Side-chain changes in a minibinder designed against a Pedobacter Rieske protein

The starting design was a helical minibinder of 79 residues, modelled with its third and fourth helices lying against strands and loops of a Rieske (2Fe-2S) protein from Pedobacter. All structures and binding effects described here were computed, and none was measured.

Target sequence, possibly one domain of the protein: MQWIKVLDYLPEPESMVQIKVYHKKINITQYQHQFYAFASKCPHAGADLSSAWCEEGYIICPIHRYGYCLKTGKGKIGQGDYLRTYPLKIEDNGVLSK

Starting design: MSRRARRLIRRFARVKKSPRAREIAERALREVSPAKHNQVLNLAITAAKYAGSPEQREMYRRGFRRLGAPEELIEFVLQ

In silico complex, binder last:
């Protein structure tokens, strides 16, 4: 799979940008000077994570207090689920994903 | 203000069932980074629908504050 430029700018700290890539929607955020990409839907109930925020290294789903690790996608202790994450690369003031 | 933000404000007003919702949201967004407008509005809609318990309200307050939302909007959304 090839790298595709998905943004031609860098998201502001703690902002969240939702984009469509290969017929799927993903969210891109910057947290603590690192960039992360993850699926747009919460795996628990399918909630749109466009209303989510990041807290203590987790993406917080606003409906059921579920959280997912930004680095691994692993749900908090007791959840037993994963949020899909995607590779990112920063190049020429843009963001690439595959 | 983007077309998507205008659409979200209309939806927020419908969920809150209050004509003041549009004015409050528009005023709040002047204090919020443009990059976070849609995120704040989506949270406002979600909180208006689901906030019931003190624990849920506190969770939403943390989320709003993390995103830079002003207290006027937070208070209006959560009662």
């Amino acid at each position: 799979m090839q790298w595709i430029k998905v943004l031609d700018y860098l998201p502001e700290p703690e902002s969240m940008v939702q984009i469509k890539v290969y017929h799927k929607k993903i969210n891109i955020t910057q947290y603590q000077h690192q960039f992360y990409a993850f699926a747009s839907k919460c795996p628990h109930a399918g909630a749109d994570l466009s209303s989510a925020w990041c807290e203590e290294g987790y993406i917080i789903c606003p409906i059921h207090r579920y959280g997912y690790c930004l680095k691994t996608g692993k749900g908090k202790i007791g959840q037993g689920d994963y949020l899909r994450t995607y590779p990112l690369k920063i190049e020429d003031n843009g963001v690439l994903s595959k | 203000m983007s077309r998507r933000a205008r659409r979200l404000i209309r939806r927020f007003a419908r969920v809150k069932k209050s004509p003041r919702a549009r004015e409050i949201a528009e005023r709040a967004l002047r204090e919020v980074s443009p990059a976070k407008h849609n995120q704040v509005l989506n949270l406002a809609i979600t909180a208006a629908k689901y906030a019931g318990s003190p624990e849920q309200r506190e969770m939403y307050r943390r989320g709003f504050r993390r995103l830079g939302a002003p207290e006027e909007l937070i208070e209006f959304v959560l009662q």

Binder helix 3 ran from target E12 past S50 to P62 and I63, while helix 4 covered target W53 and brought arginines to target E14 and E55. Each variant was built from and compared with the parent sequence, meaning the best design at that point. Changes always refer to binder residues.

Variant 1, R62Y, replaced a helix 4 arginine that formed a salt bridge with target E55 and lay near the like charge of target R65. Predicted affinity was much lower, and the binder could not be placed reliably. Losing the salt bridge probably outweighed any relief from repulsion.

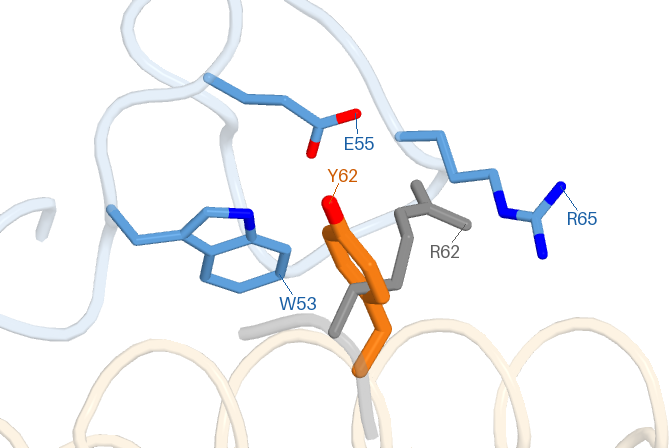
R62Y beside target W53, E55 and R65, with the old side chain in gray, the new one in orange and target residues in blue. Each close-up shows one of several predicted models, with close polar atoms joined by dashes; only those that persist from model to model count as bonds in the text.

Variant 2, Q39N, shortened a helix 3 amide that hydrogen-bonded to the backbone of target M16 and A52. Predicted affinity was essentially unchanged, and the change was not kept. Asparagine retained the bond to M16 but not to A52, and binder R66 and L67 lost their packing against target W53.

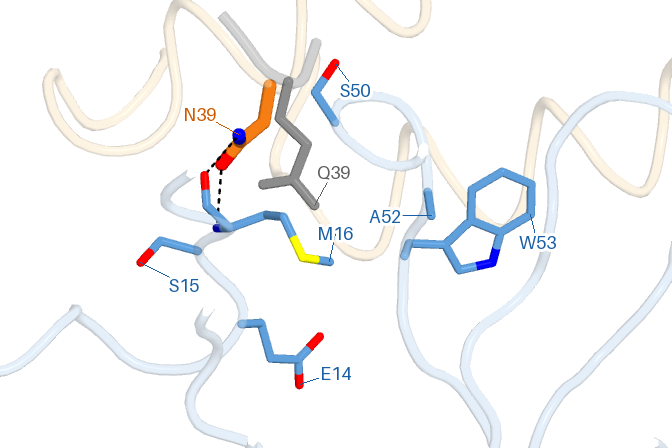
Q39N with target M16, S50 and A52.

Variant 3 was K36E+L43K+Y60F. Binder K36 had rested against target E14 and S15, L43 against target W53, and Y60 had hydrogen-bonded to the backbone of target P62. The calculation strongly disfavored the combination and gave no dependable binding geometry. An acid beside E14, a charge against W53 and a missing hydroxyl were each plausible causes.

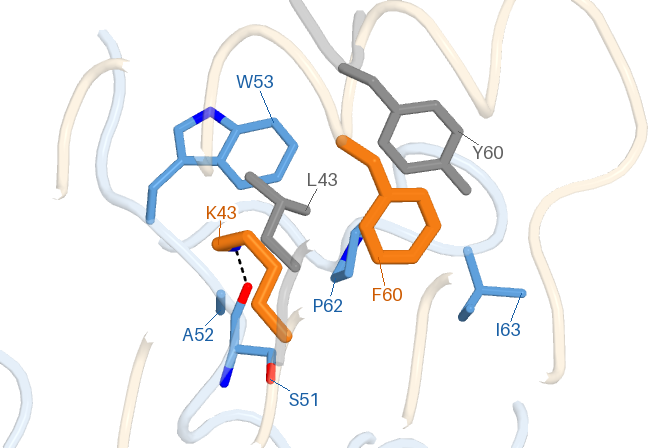
L43K and Y60F near target W53, P62 and I63.

In variant 4, A35Q+E55A+M59Q, the binder's alanine had touched target E12, its glutamate had grazed target R65, and its methionine had lain across target W53, P62 and R65. Predicted affinity was lower, with the binder's placement uncertain. A polar amide may suit that largely nonpolar patch less well than methionine, although M59Q was not tested alone.

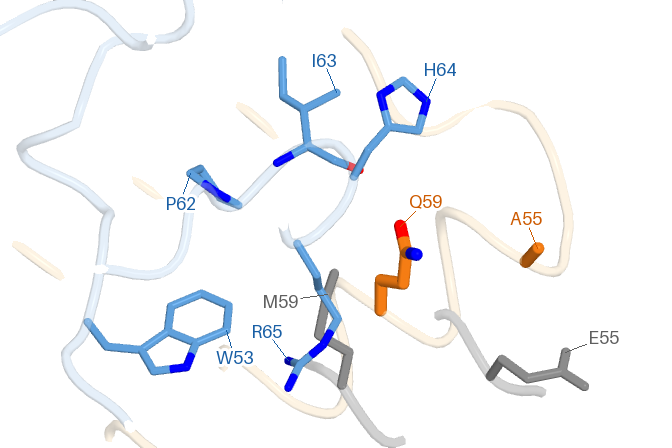
Binder changes M59Q and E55A with target W53, P62 and R65.

Variant 5, K36F, put an aromatic ring where lysine had met target E14 and S15. The calculation showed no clear preference, so the parent sequence stayed. Phenylalanine lay against the same residues, suggesting that a positive charge was not essential here. Binder R66 also shifted its packing from target W53 to target E55.

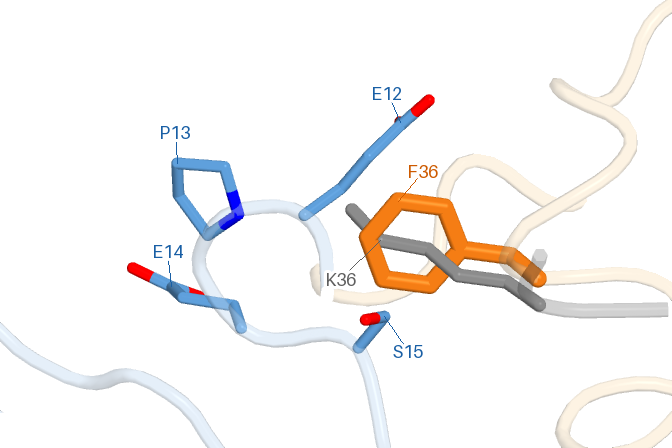
K36F alongside target E14 and S15.

Variant 6, R62H, again replaced the arginine paired with target E55. It was disfavored by the calculation, and no trustworthy complex emerged. Histidine is shorter and mostly neutral, so this result, like that for tyrosine, pointed to a need for a long, positively charged side chain.

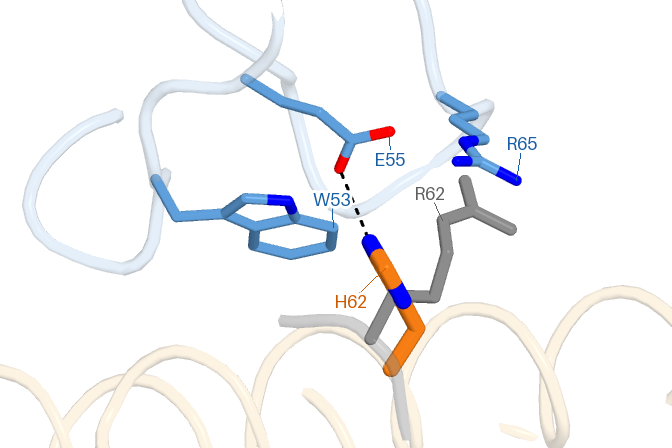
R62H near target W53, E55 and R65.

Variant 7, T46V, exchanged a hydroxyl for a methyl group on a helix 3 residue touching target P62. Predicted affinity was much higher, and V46 entered the parent sequence. Valine still sat against P62. Because the two side chains have nearly the same shape, the gain probably came from no longer burying a polar group against the proline ring.

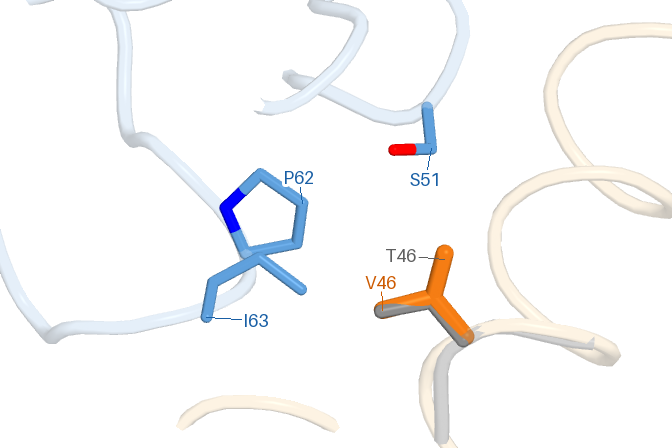
T46V with target S51, P62 and I63.

Variant 8, A35R, introduced a long, basic side chain where alanine had contacted target E12. The calculation strongly disfavored it and did not settle on a bound arrangement. Although arginine could in principle pair with E12, this end of helix 3 may lack room for it.

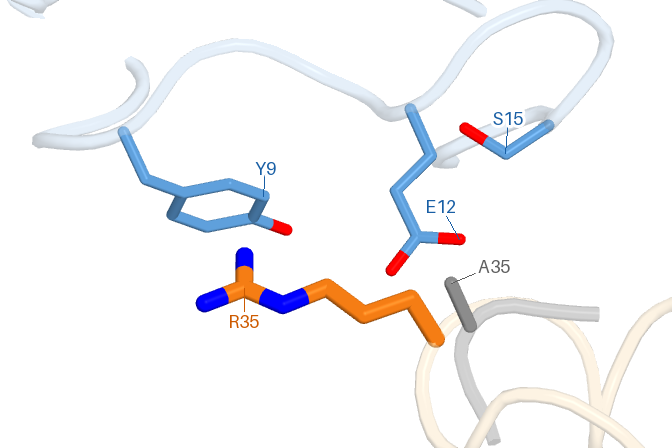
A35R near target Y9, E12 and S15.

Variant 9, L43I+G63T, altered two binder residues facing target W53, the leucine in full contact and the glycine only just within reach. Predicted affinity was far lower, and the model was too uncertain to assign contacts. Two beta-branched side chains may have crowded the tryptophan.

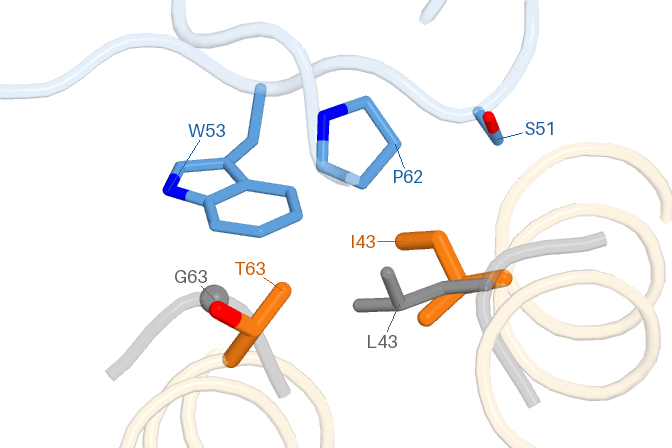
L43I and G63T around target W53, with target S51 and P62.

Variant 10 carried L43I alone, changing only the branching of the side chain against target W53. Predicted affinity was lower, though by less than for the pair. Isoleucine touched target S51 as well as W53, so the contacts did not explain the loss; leucine's shape may simply fit better. The comparison suggested that G63T had added a penalty of its own.

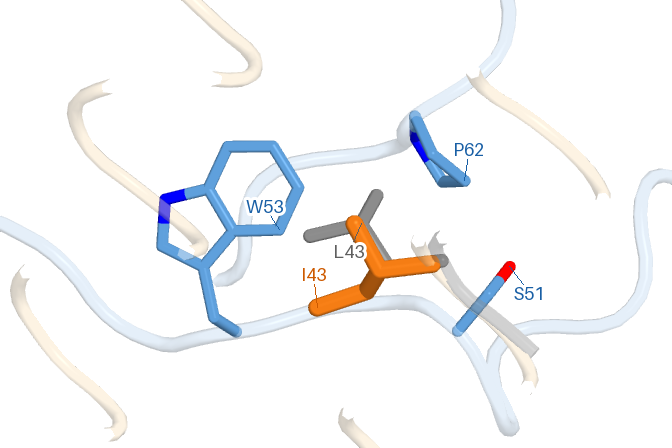
L43I with target S51, W53 and P62.

Variant 11, Q56D, placed an acid on helix 4 where glutamine had only brushed target R65. The change was favored by the calculation and carried forward. Aspartate formed a salt bridge with R65, and turning a marginal contact into a charge pair was the likely source of the gain.

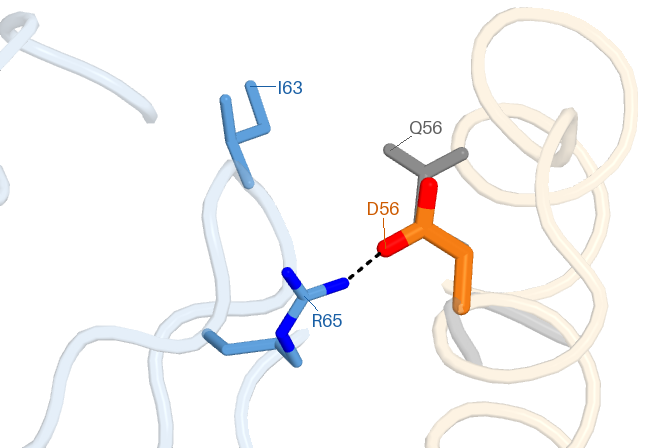
Q56D beside target I63 and R65.

Variant 12 was R66Y+A69V. Binder R66 had made a salt bridge with target E14, leaned on target W53 and hydrogen-bonded to the backbone of target C54, whereas A69, in a binder loop, had no persistent target contact. Predicted affinity was higher, and both changes joined the parent sequence. Tyrosine spread across target E14, Y31, W53 and C54, while valine remained off the interface. Elsewhere, binder S53 gained a hydrogen bond to target R65, K36 lost one to the backbone of target P13, and L67 lost contact with target W53. The broad ring contact seemed the likelier cause, but the two changes were not separated.

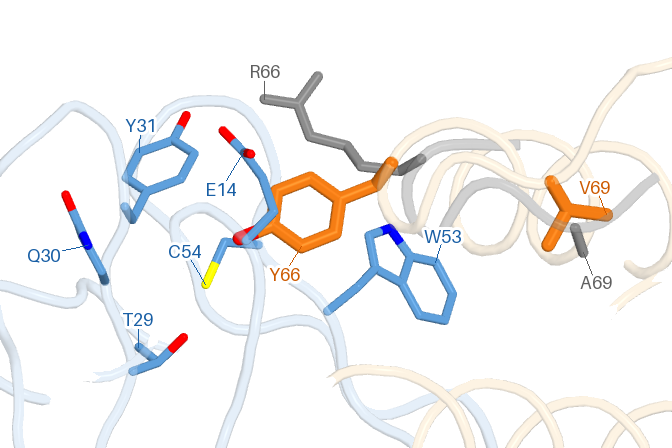
R66Y and A69V with target E14, Y31, W53 and C54.

Variant 13, Y66F, removed the hydroxyl from the ring lying against target E14, Y31, W53 and C54. Predicted affinity was much lower. Phenylalanine touched the same residues, leaving the drop unexplained by contacts. The hydroxyl may suit the partly polar surroundings near E14, although no specific hydrogen bond was identified.

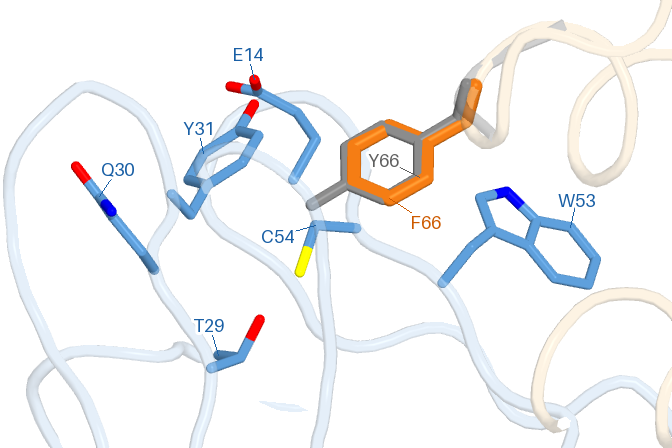
Y66F against target E14, Y31, W53 and C54.

In variant 14, K36S+S53I, the lysine had lain along target E14 and S15, and the loop serine had hydrogen-bonded to target R65. The pair was disfavored by the calculation. Both new side chains made only glancing contact with those partners, so lost packing, the lost hydrogen bond or both could have been responsible.

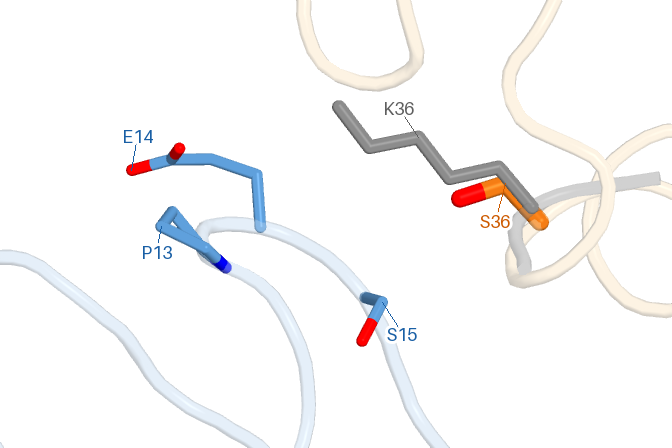
K36S near target P13, E14 and S15.

Variant 15, N42D, gave a negative charge to the helix 3 residue resting on target S50 and S51. Predicted affinity stayed about level, and N42 was retained. Aspartate kept both contacts and added a hydrogen bond to S50, a benefit perhaps offset by the cost of partly burying a charge.

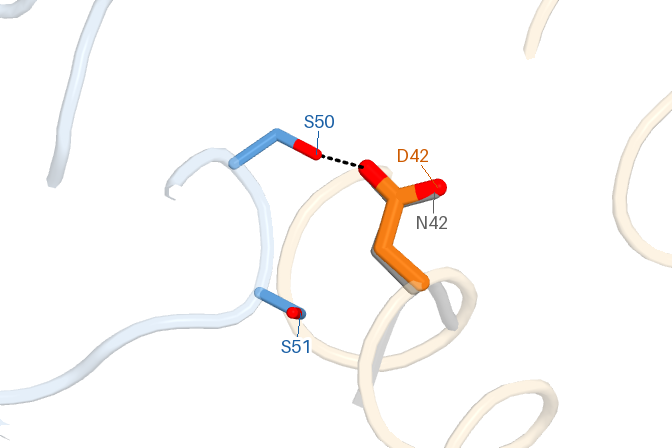
N42D with target S50 and S51.

Variant 16 was Q39T+M59W+R62K. Binder Q39 had bonded to the backbone of target M16 and A52, M59 had covered target W53, P62 and R65, and R62 had paired with target E55. The calculation neither favored nor disfavored the set, which was not adopted. Threonine touched target S51 without the backbone bonds, tryptophan traded target P62 for I60, and lysine preserved the salt bridge while contacting W53. This was consistent with charge mattering at binder position 62, though gains and losses may have cancelled.

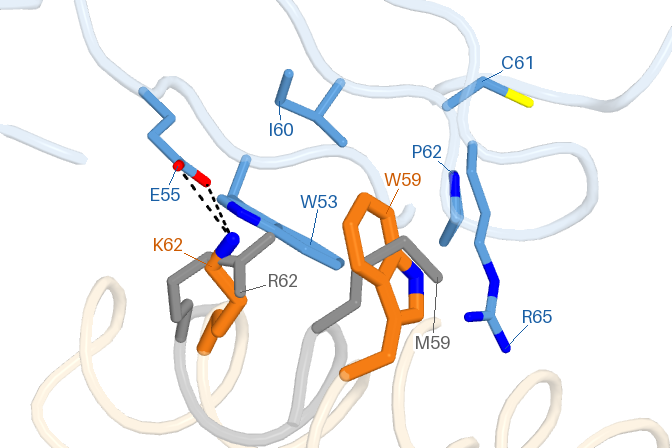
M59W and R62K with target W53, E55, I60 and R65.

Variant 17, A35G+D56E+Y66R, changed the alanine on target E12, the aspartate paired with target R65 and the tyrosine against target E14, Y31, W53 and C54. Predicted affinity was far lower. The glycine backbone hydrogen-bonded to E12, and arginine recovered its bonds to E14 and the C54 backbone, but the ring's packing was gone and glutamate scarcely reached R65. Undoing two previously accepted changes probably did the damage, and glycine may also have loosened the helix.

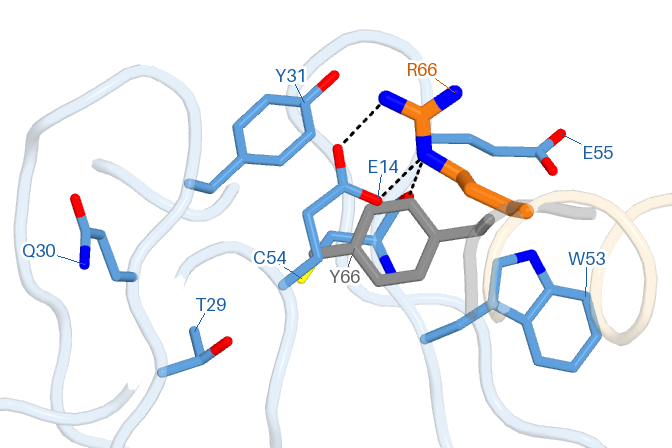
Y66R with target E14, Y31, W53, C54 and E55.

Variant 18 was Q39N+M59F+E75D. The glutamine had bonded to the backbone of target M16 and A52, the methionine had contacted target W53, P62 and R65, and the glutamate on helix 5 had no lasting target contact. The calculation favored this combination, and it became the parent sequence. Asparagine bonded to the backbone of target S50 and A52, while phenylalanine kept methionine's partners and added target I60. Binder S53 lost its bond to R65. Since Q39N had been neutral in an earlier background and position 75 remained off the interface, fuller packing by F59 was a reasonable but untested explanation.

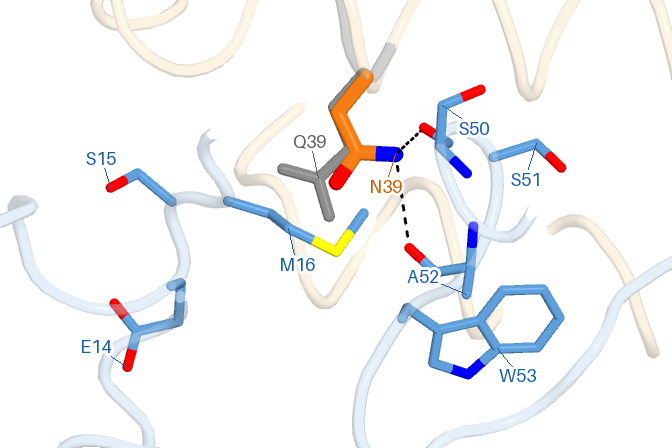
Q39N among target M16, S50, S51 and A52.

Variant 19, V46I+F59Y, enlarged the valine on target P62 and I63 and added a hydroxyl to the ring on target W53, I60, P62 and R65. Predicted affinity was lower. Tyrosine kept the ring's contacts and bonded to the backbone of target C61, but isoleucine no longer touched I63. Binder N39 exchanged its backbone partners, target S50 and A52, for M16, and binder N42 lost its packing on S50. Either change may have nudged helix 3 out of position, at a cost the new hydrogen bond did not repay.

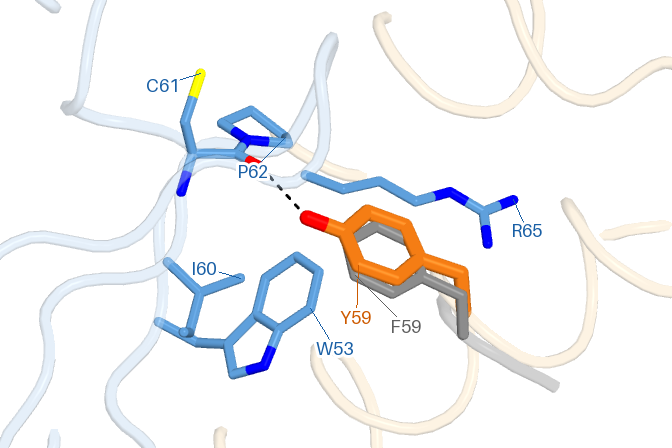
F59Y with target W53, I60, C61, P62 and R65.

The best design overall was variant 18, which carried Q39N+T46V+Q56D+M59F+R66Y+A69V+E75D. Its predicted affinity was much higher than that of the starting design, and its interface was modelled with confidence.

Final design: MSRRARRLIRRFARVKKSPRAREIAERALREVSPAKHNNVLNLAIVAAKYAGSPEDREFYRRGFRYLGVPEELIDFVLQ

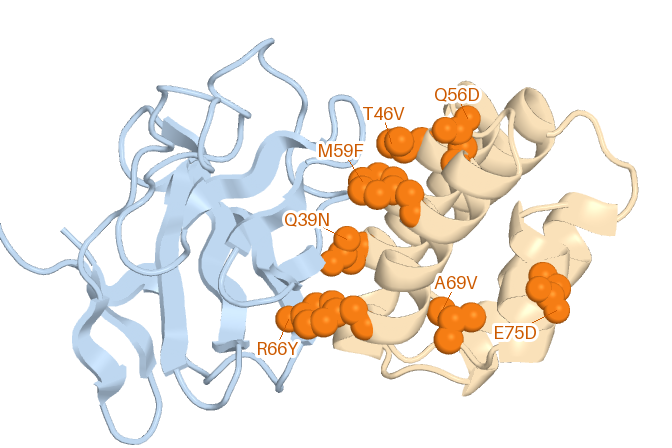
The whole final complex, with the target in pale blue, the binder in pale orange and side chains that differ from the start as orange spheres.

Taken together, the predictions favored a closely fitted nonpolar center over target W53, I60, P62 and I63. The binder supplied it with leucine at 43, valine at 46 and phenylalanine at 59, supported by Y50 and Y60; the clearest single gain came from valine. Beside this center, the predictions favored tyrosine at 66, hydroxyl included, against target E14, Y31, W53 and C54. They also favored two charge pairs, with aspartate at binder position 56 facing target R65 and arginine, or possibly lysine, at 62 facing target E55. Binder positions 36, 39 and 42 were more tolerant, accepting lysine or phenylalanine, either amide, and asparagine or aspartate, respectively.

The changes the predictions argued against individually were arginine at 35, isoleucine at 43, tyrosine or histidine at 62, and phenylalanine at 66. Evidence against lysine at 43, glutamate at 56, glutamine at 59, threonine at 63 and extra bulk at 46 came only from combinations. An added hydrogen bond did not reliably raise predicted affinity, and the favored designs were those that kept both the central packing and the flanking charge pairs.